# Editing a minibinder against a Streptomyces TIGR02391 family protein

Target sequence: MAAARTVNRRLQQKLGRHDIGETDLCMQAFDMKDPAAGKPRLRFDGDRNTPTWRARQEGAKYLAAGAFLALRNVAAHEDEVTWTEQEALEHLATLSVLARRIEQCAVERAT

Starting binder sequence: MKISRKKLKEQLKRQLALNLAEGEGPEDFKIFVEDMKETAEEMGIEFESDSEEEEDIIDEVLRVFEENADESDEAKIAALQELLNQ

Predicted complex (target, then binder):
Amino acid sequence: MAAARTVNRRLQQKLGRHDIGETDLCMQAFDMKDPAAGKPRLRFDGDRNTPTWRARQEGAKYLAAGAFLALRNVAAHEDEVTWTEQEALEHLATLSVLARRIEQCAVERAT
Amino acid sequence: MKISRKKLKEQLKRQLALNLAEGEGPEDFKIFVEDMKETAEEMGIEFESDSEEEEDIIDEVLRVFEENADESDEAKIAALQELLNQ
């Protein structure tokens, strides 16, 4: 059960960060603070001075953190997890949305 | 575990419409579909096809991109809509 690992791997590769991952990395990556040395950021396009952009940025941060935590907990239960068709679709959609949000962002690095 | 072709097709139609409403192009939709396929493989989830010899809807979507690689965004979207509205 390594579904979250695929999304994490892509997150790590895009940011060039292999020292941390999953929840810790996404919290740093989507953080509203400017990038620092060794702490690149993911940024959506658009006007950063708007509430809409800010909500999009913050929403992605918490979506990502929640997804990694939820999927990790499922893996820890393991074994005989029996998925309904609807539950499987919901998990796939959640992971796919997260991966798309990561791909949509540009990487912003400290100058 | 298998996801029915009909339900997956409906979900993909919905996602394509959302992508377009957000001003995203067909390449963003392709990324979503590729991520979904890879995630399903890791979770051991299979996609139902009409028969064992037919492709599932995910593979059909990806083939549309291959067959229309040189086409405009509008042509790719039209091909995707045709596939998903069948």

The target is a TIGR02391 family protein from Streptomyces, or possibly one domain of it, and the binder has 86 residues. The site is mostly helical. It joins an arginine-rich stretch near the target's N-terminus to a mix of nonpolar and charged residues running from Val81 to Glu103.

All structures and binding effects here are computed rather than measured. Each round edits the parent, meaning the best design so far.

## Round 1: Asp35Ser

Would Asp35Ser make this binder worse or better at binding the target?

Prediction: Neither, so the parent stays.

The edit replaces a negative charge on the binder's second helix with a small hydroxyl group. Neither version can be placed reliably on the target, leaving no contacts to compare.

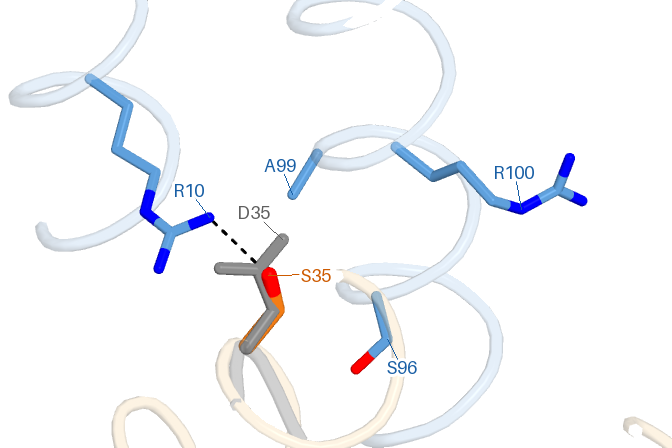
Asp35Ser near target Arg10, Ser96, Ala99 and Arg100, with the old side chain in gray, the new one in orange and target residues in blue. These views use one predicted model apiece and draw its polar contacts as dashes; some don't hold up in repeat predictions, and the text doesn't count them.

## Round 2: Lys2His and Ala40Trp

Do Lys2His and Ala40Trp make this a weaker binder?

Prediction: Yes, weaker, and both edits are dropped.

Position 2 lies in the binder's opening loop, and position 40 in its second helix. Tryptophan adds considerable bulk, but with the binding arrangement still uncertain, the loss cannot be traced to either edit.

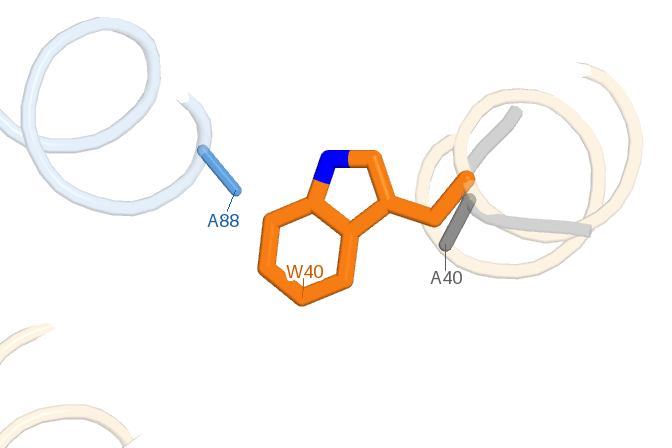
Ala40Trp near target Ala88, with the old binder overlaid on the new pose.

## Round 3: Asp35Thr and Thr39Ser

Does the variant with Asp35Thr and Thr39Ser enhance binding?

Prediction: Yes, it enhances binding and becomes the parent.

The binder's second helix now has a defined place on the target. Its Thr35 hydrogen-bonds to target Arg10 and rests against Ser96 and Ala99. One turn along, binder Ser39 only grazes target Thr6, Leu92 and Leu95.

Threonine offers both a hydroxyl and a methyl group, which may suit this partly polar spot better than the serine of round 1. The edits arrive together, however, so neither can take sole credit.

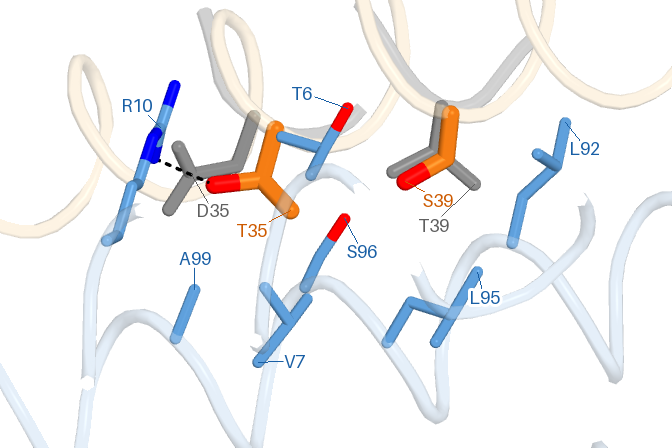
Asp35Thr and Thr39Ser with target Thr6, Arg10, Leu92, Leu95, Ser96 and Ala99.

## Round 4: Met1Thr and Met43Val

Does the variant with Met1Thr and Met43Val gain or lose affinity?

Prediction: It loses affinity and is set aside.

In the binder's opening loop, Met1 lies against target Thr84, Glu85 and Ala88. Threonine trades that packing for a hydrogen bond to the backbone of target Trp83. On the second helix, Val43 keeps target Ala3 but exchanges Trp83 for the target's own Met1.

Elsewhere, binder Glu42 gains a salt bridge to target Arg9, while hydrogen bonds to target Arg10 and the Arg5 backbone disappear. Either edit could be responsible.

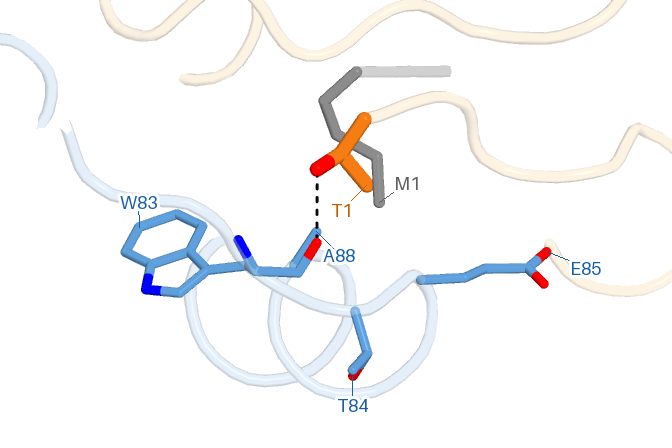
Met1Thr beside target Trp83, Thr84, Glu85 and Ala88.

## Round 5: Glu38Asp

Would Glu38Asp make binding worse or better?

Prediction: Neither better nor worse, so Glu38 stays.

Aspartate is one carbon shorter, yet from this second-helix position it still touches target Thr6 and forms a salt bridge with Arg10. Keeping those contacts may explain the tie, although binder Met43 slips away from target Ala3.

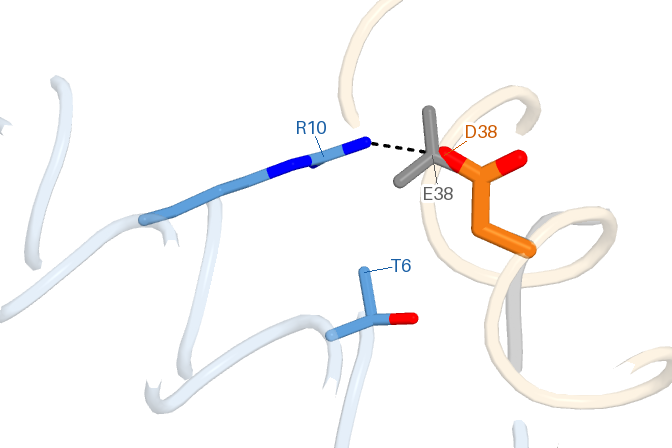
Glu38Asp with target Thr6 and Arg10.

## Round 6: Glu42Asp

Does Glu42Asp weaken the binder's hold on the target?

Prediction: No, it strengthens it, and the edit is carried forward.

On the second helix, both acids lie against target Ala3 and Arg5 and hydrogen-bond to the side chain and backbone of Thr6. Aspartate replaces a hydrogen bond to the Arg5 backbone with a salt bridge to its side chain, suggesting that the shorter acid places its charge better here.

Binder Lys7 also gains a salt bridge with target Glu85, and binder Met43 reaches target Leu95.

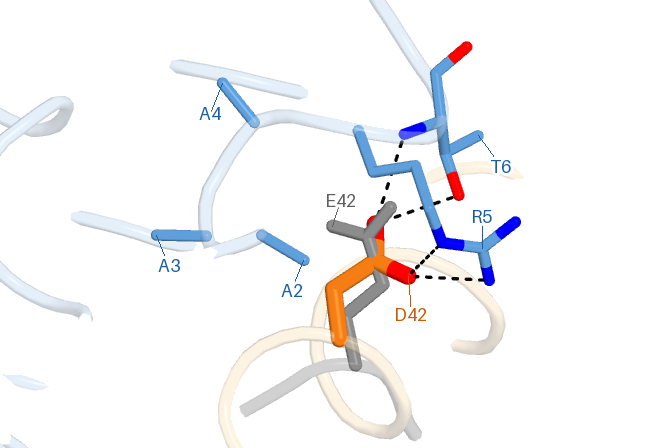
Glu42Asp alongside target Ala2 through Thr6.

## Round 7: Asp42Ser

Does the Asp42Ser variant enhance binding?

Prediction: No, it reduces binding, so Asp42 stays.

Serine touches only target Ala2. The salt bridge to target Arg5 and the hydrogen bonds to Thr6 vanish, and binder Ser39 and Met43 lose contact with target Leu95. A small neutral hydroxyl appears unable to replace a carboxylate that engages both charged and polar partners.

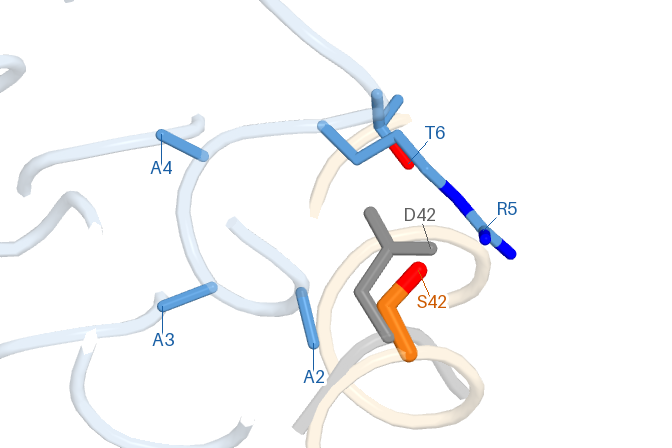
Asp42Ser alongside target Ala2 through Thr6.

## Round 8: Met1Thr and Met36Tyr

Is affinity gained or lost with Met1Thr and Met36Tyr?

Prediction: Affinity is lost, and the parent is unchanged.

Binder Thr1 again bonds to the backbone of target Trp83, replacing methionine's light contacts in that area. On the second helix, Tyr36 keeps methionine's contacts with target Leu92 and Ser96, adds packing against Ala93 and Ser96, and hydrogen-bonds to the Leu89 backbone.

These added contacts do not explain a loss. Met1Thr is shared with round 4, which makes it a suspect without isolating its effect.

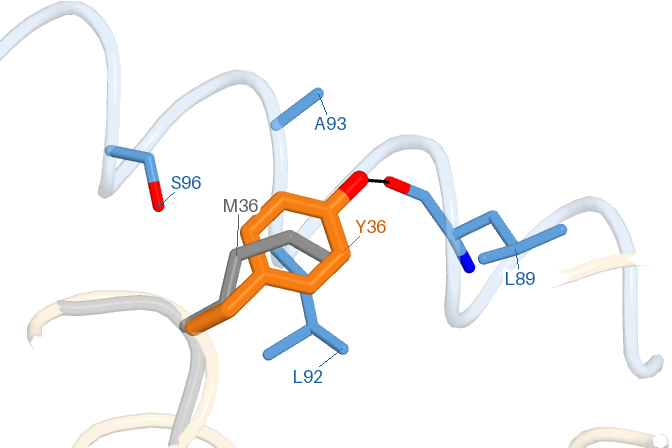
Met36Tyr among target Leu89, Leu92, Ala93 and Ser96.

## Round 9: Thr35Glu

Would Thr35Glu leave the binder worse or better at binding?

Prediction: Worse, so Thr35 is retained.

Glutamate turns the hydrogen bond with target Arg10 into a salt bridge and still meets Ser96 and Ala99. Binder Met36 gains target Ala93, while binder Met43 loses target Leu95. One possibility is that fitting a longer, charged group here, partly out of water, costs more than the salt bridge returns.

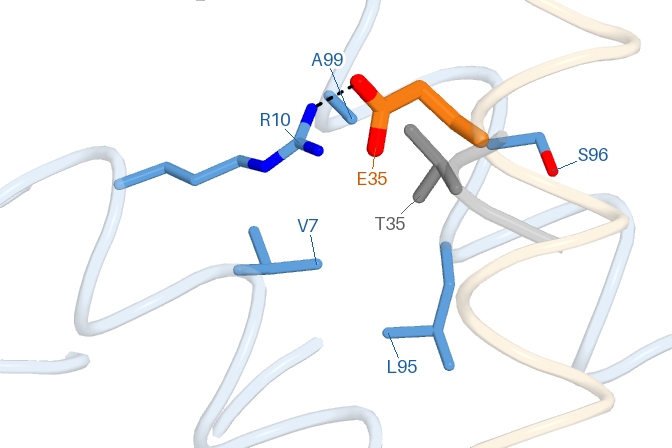
Thr35Glu with target Val7, Arg10, Leu95, Ser96 and Ala99.

## Round 10: Glu38Asp

Does Glu38Asp weaken binding now that the parent carries Asp42?

Prediction: No, binding is about the same, and the edit is not kept.

In this parent, Glu38 pairs with both Arg9 and Arg10 of the target. Aspartate retains Arg10 and the contact with Thr6 but gives up Arg9, so that extra salt bridge seems to contribute little.

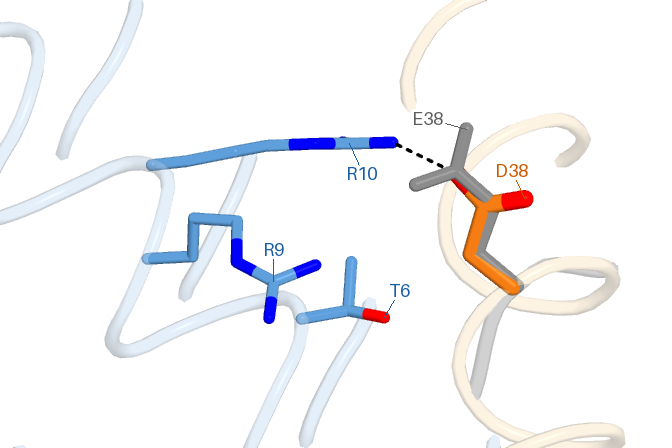
Glu38Asp with target Thr6, Arg9 and Arg10.

## Round 11: Glu38Gln

Does the Glu38Gln variant enhance binding?

Prediction: No, binding is essentially unaltered, and Glu38 remains.

Neutral glutamine still touches target Thr6, with a hydrogen bond to Arg10 replacing the salt bridges. Among other shifts, binder Lys7 loses its pairing with target Glu85, and binder Met43 gains target Leu71. Position 38 appears not to need a charge.

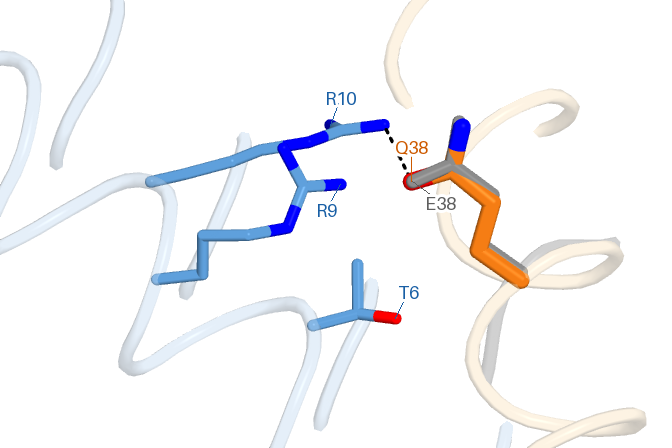
Glu38Gln with target Thr6, Arg9 and Arg10.

## Round 12: Asp28Gly and Met43Val

Does the binder gain or lose affinity with Asp28Gly and Met43Val?

Prediction: It gains affinity, and both second-helix edits are kept.

Position 28 only brushes target Arg100 before and after. Compact, branched Val43 leaves target Trp83 and Leu95 and sits against Ala2, Ala3 and Val81. Packing shifts elsewhere too, with some contacts lost as binder Met1, Gln11 and Ile31 settle against target Thr84, Leu89 and Ala99, respectively.

Met43Val is also in the losing pair of round 4, so its value may depend on its surroundings, or its partner edits may decide both results.

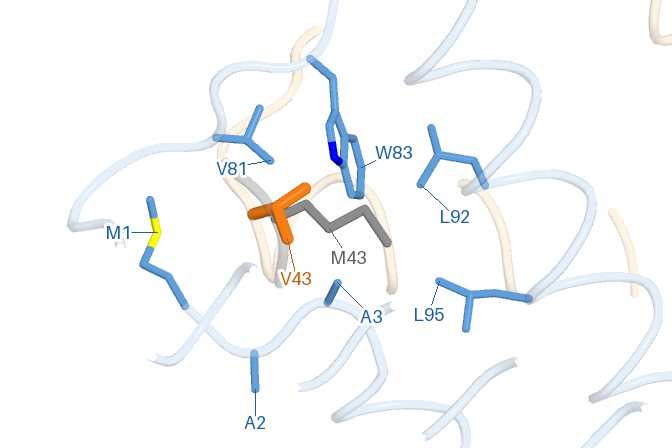
Met43Val with target Ala2, Ala3, Val81, Trp83 and Leu95.

## Round 13: Gln15Asn

Would Gln15Asn make binding worse or better?

Prediction: Better, and this variant becomes the parent.

On the binder's first helix, Gln15 just reaches target Arg100, while the shorter asparagine has no consistent target contact. Binder Asn19 now meets Arg100 as binder Ile31 and Phe32 leave it, and binder Glu24 gains target Gln104. The benefit is probably indirect, perhaps from giving the arginine room to resettle.

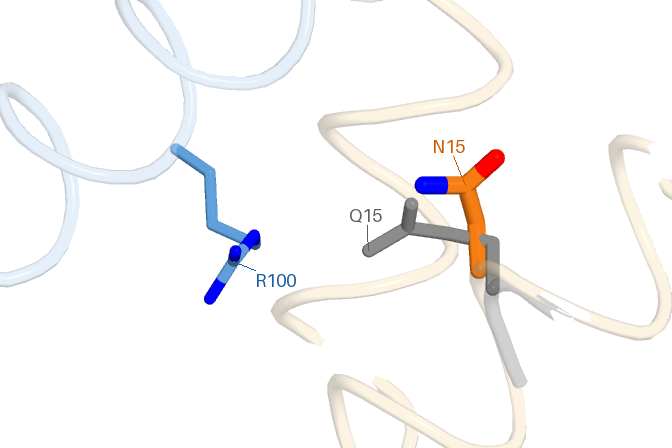
Gln15Asn near target Arg100.

## Round 14: Glu24Gly and Met36Tyr

Do Glu24Gly and Met36Tyr make this a weaker binder?

Prediction: No, a stronger one, and both edits are carried forward.

Glycine at loop position 24 gives up a salt bridge to target Arg100 and a hydrogen bond to Gln104. Tyr36 keeps the contacts with target Leu92 and Ala93 and the backbone hydrogen bond to Ser96, and now also presses against that serine. Binder Gln11 gains a hydrogen bond to the backbone of target Leu89, while binder Asn19 loses one to target Arg100.

A broad ring may cover the small target side chains well, or glycine may relax the loop. Neither is tested alone, and Tyr36 also appears in the losing pair of round 8.

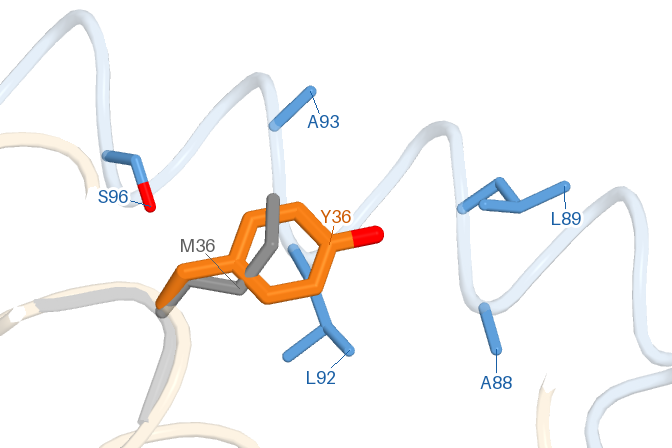
Met36Tyr among target Ala88, Leu89, Leu92, Ala93 and Ser96.

## Round 15: Ala40Glu

Does the Ala40Glu variant enhance binding?

Prediction: No, it greatly reduces binding and is discarded.

Ala40, on the binder's second helix, rests its methyl group against target Leu92. With glutamate there, the binder can no longer be placed reliably. The likely cause is a larger, charged side chain forced into a tight nonpolar contact.

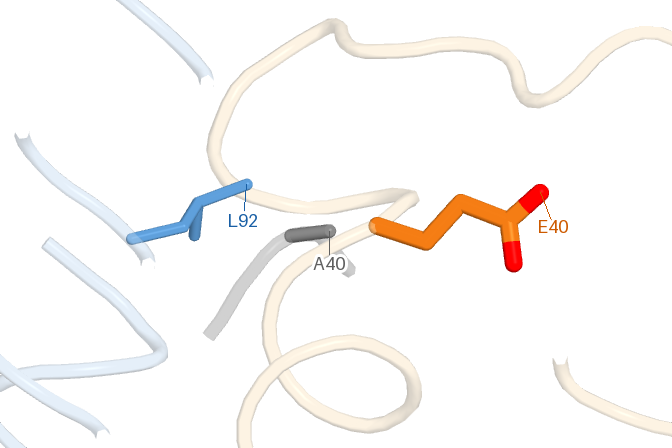
Ala40Glu with target Leu92.

## Round 16: Met1Ile and Ile45Glu

Does the variant with Met1Ile and Ile45Glu gain or lose affinity?

Prediction: It loses affinity, so the parent stands.

Both positions are in binder loops. Ile1 keeps target Glu85 but loses Thr84 and Ala88. Ile45 lies against target Trp83 and Leu92, whereas Glu45 meets only Ala88. Lost nonpolar packing is a plausible cause, though the two edits' shares are unknown.

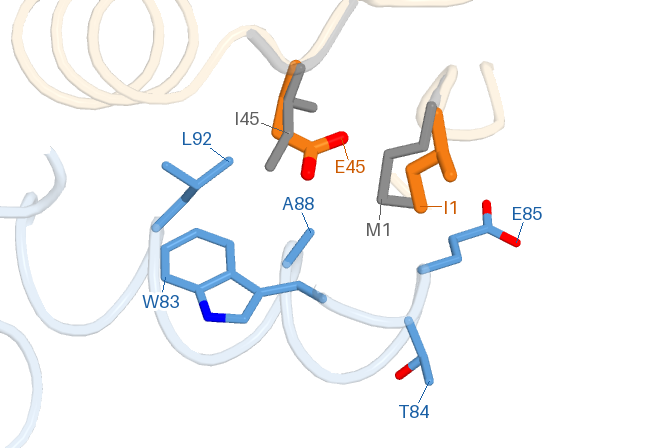
Met1Ile and Ile45Glu with target Trp83, Thr84, Glu85, Ala88 and Leu92.

## The resulting design

The best design comes from round 14 and is predicted to bind far better than the start, with a confidently modelled interface. It carries Gln15Asn, Glu24Gly, Asp28Gly, Asp35Thr, Met36Tyr, Thr39Ser, Glu42Asp and Met43Val.

Final binder sequence: MKISRKKLKEQLKRNLALNLAEGGGPEGFKIFVETYKESAEDVGIEFESDSEEEEDIIDEVLRVFEENADESDEAKIAALQELLNQ

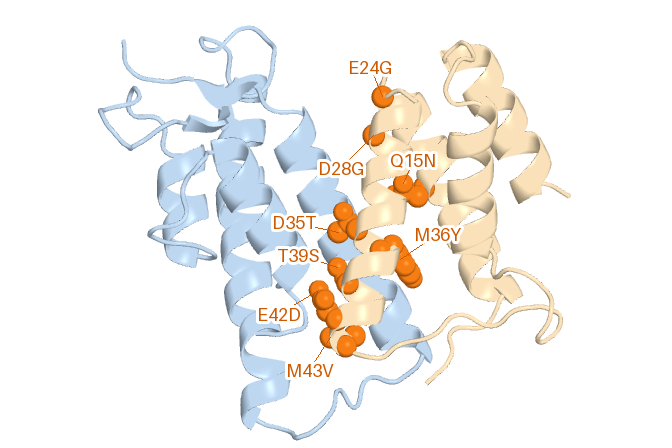
The final complex, with the target in pale blue, the binder in pale orange and side chains that differ from the start as orange spheres.

## What this target wants from a binder

The predictions favor an interface carried by the binder's second helix, with polar side chains facing the target's N-terminal arginines. Single edits give the clearest evidence. At binder position 42, aspartate does better than glutamate or serine against target Arg5 and Thr6. At 35, threonine does better than glutamate beside target Arg10. Position 38 accepts glutamate, aspartate or glutamine.

Along the target's Leu92 to Ala99 stretch, the favored design is largely nonpolar, using binder Ile31, aromatic Phe32 and Tyr36, and small Ala40. Binder Val43 and Ile45 extend this packing to target Val81 and Trp83, while binder Met1, Ser4 and Lys7 gather around target Glu85. Most of these residues are supported only by modelled contacts or paired edits.

Above all, the predictions argue against glutamate at position 40. More tentatively, they discourage bulk there, charge at 45 and replacing binder Met1. A new salt bridge is no guarantee of stronger predicted binding, since the side chain must also fit its surroundings.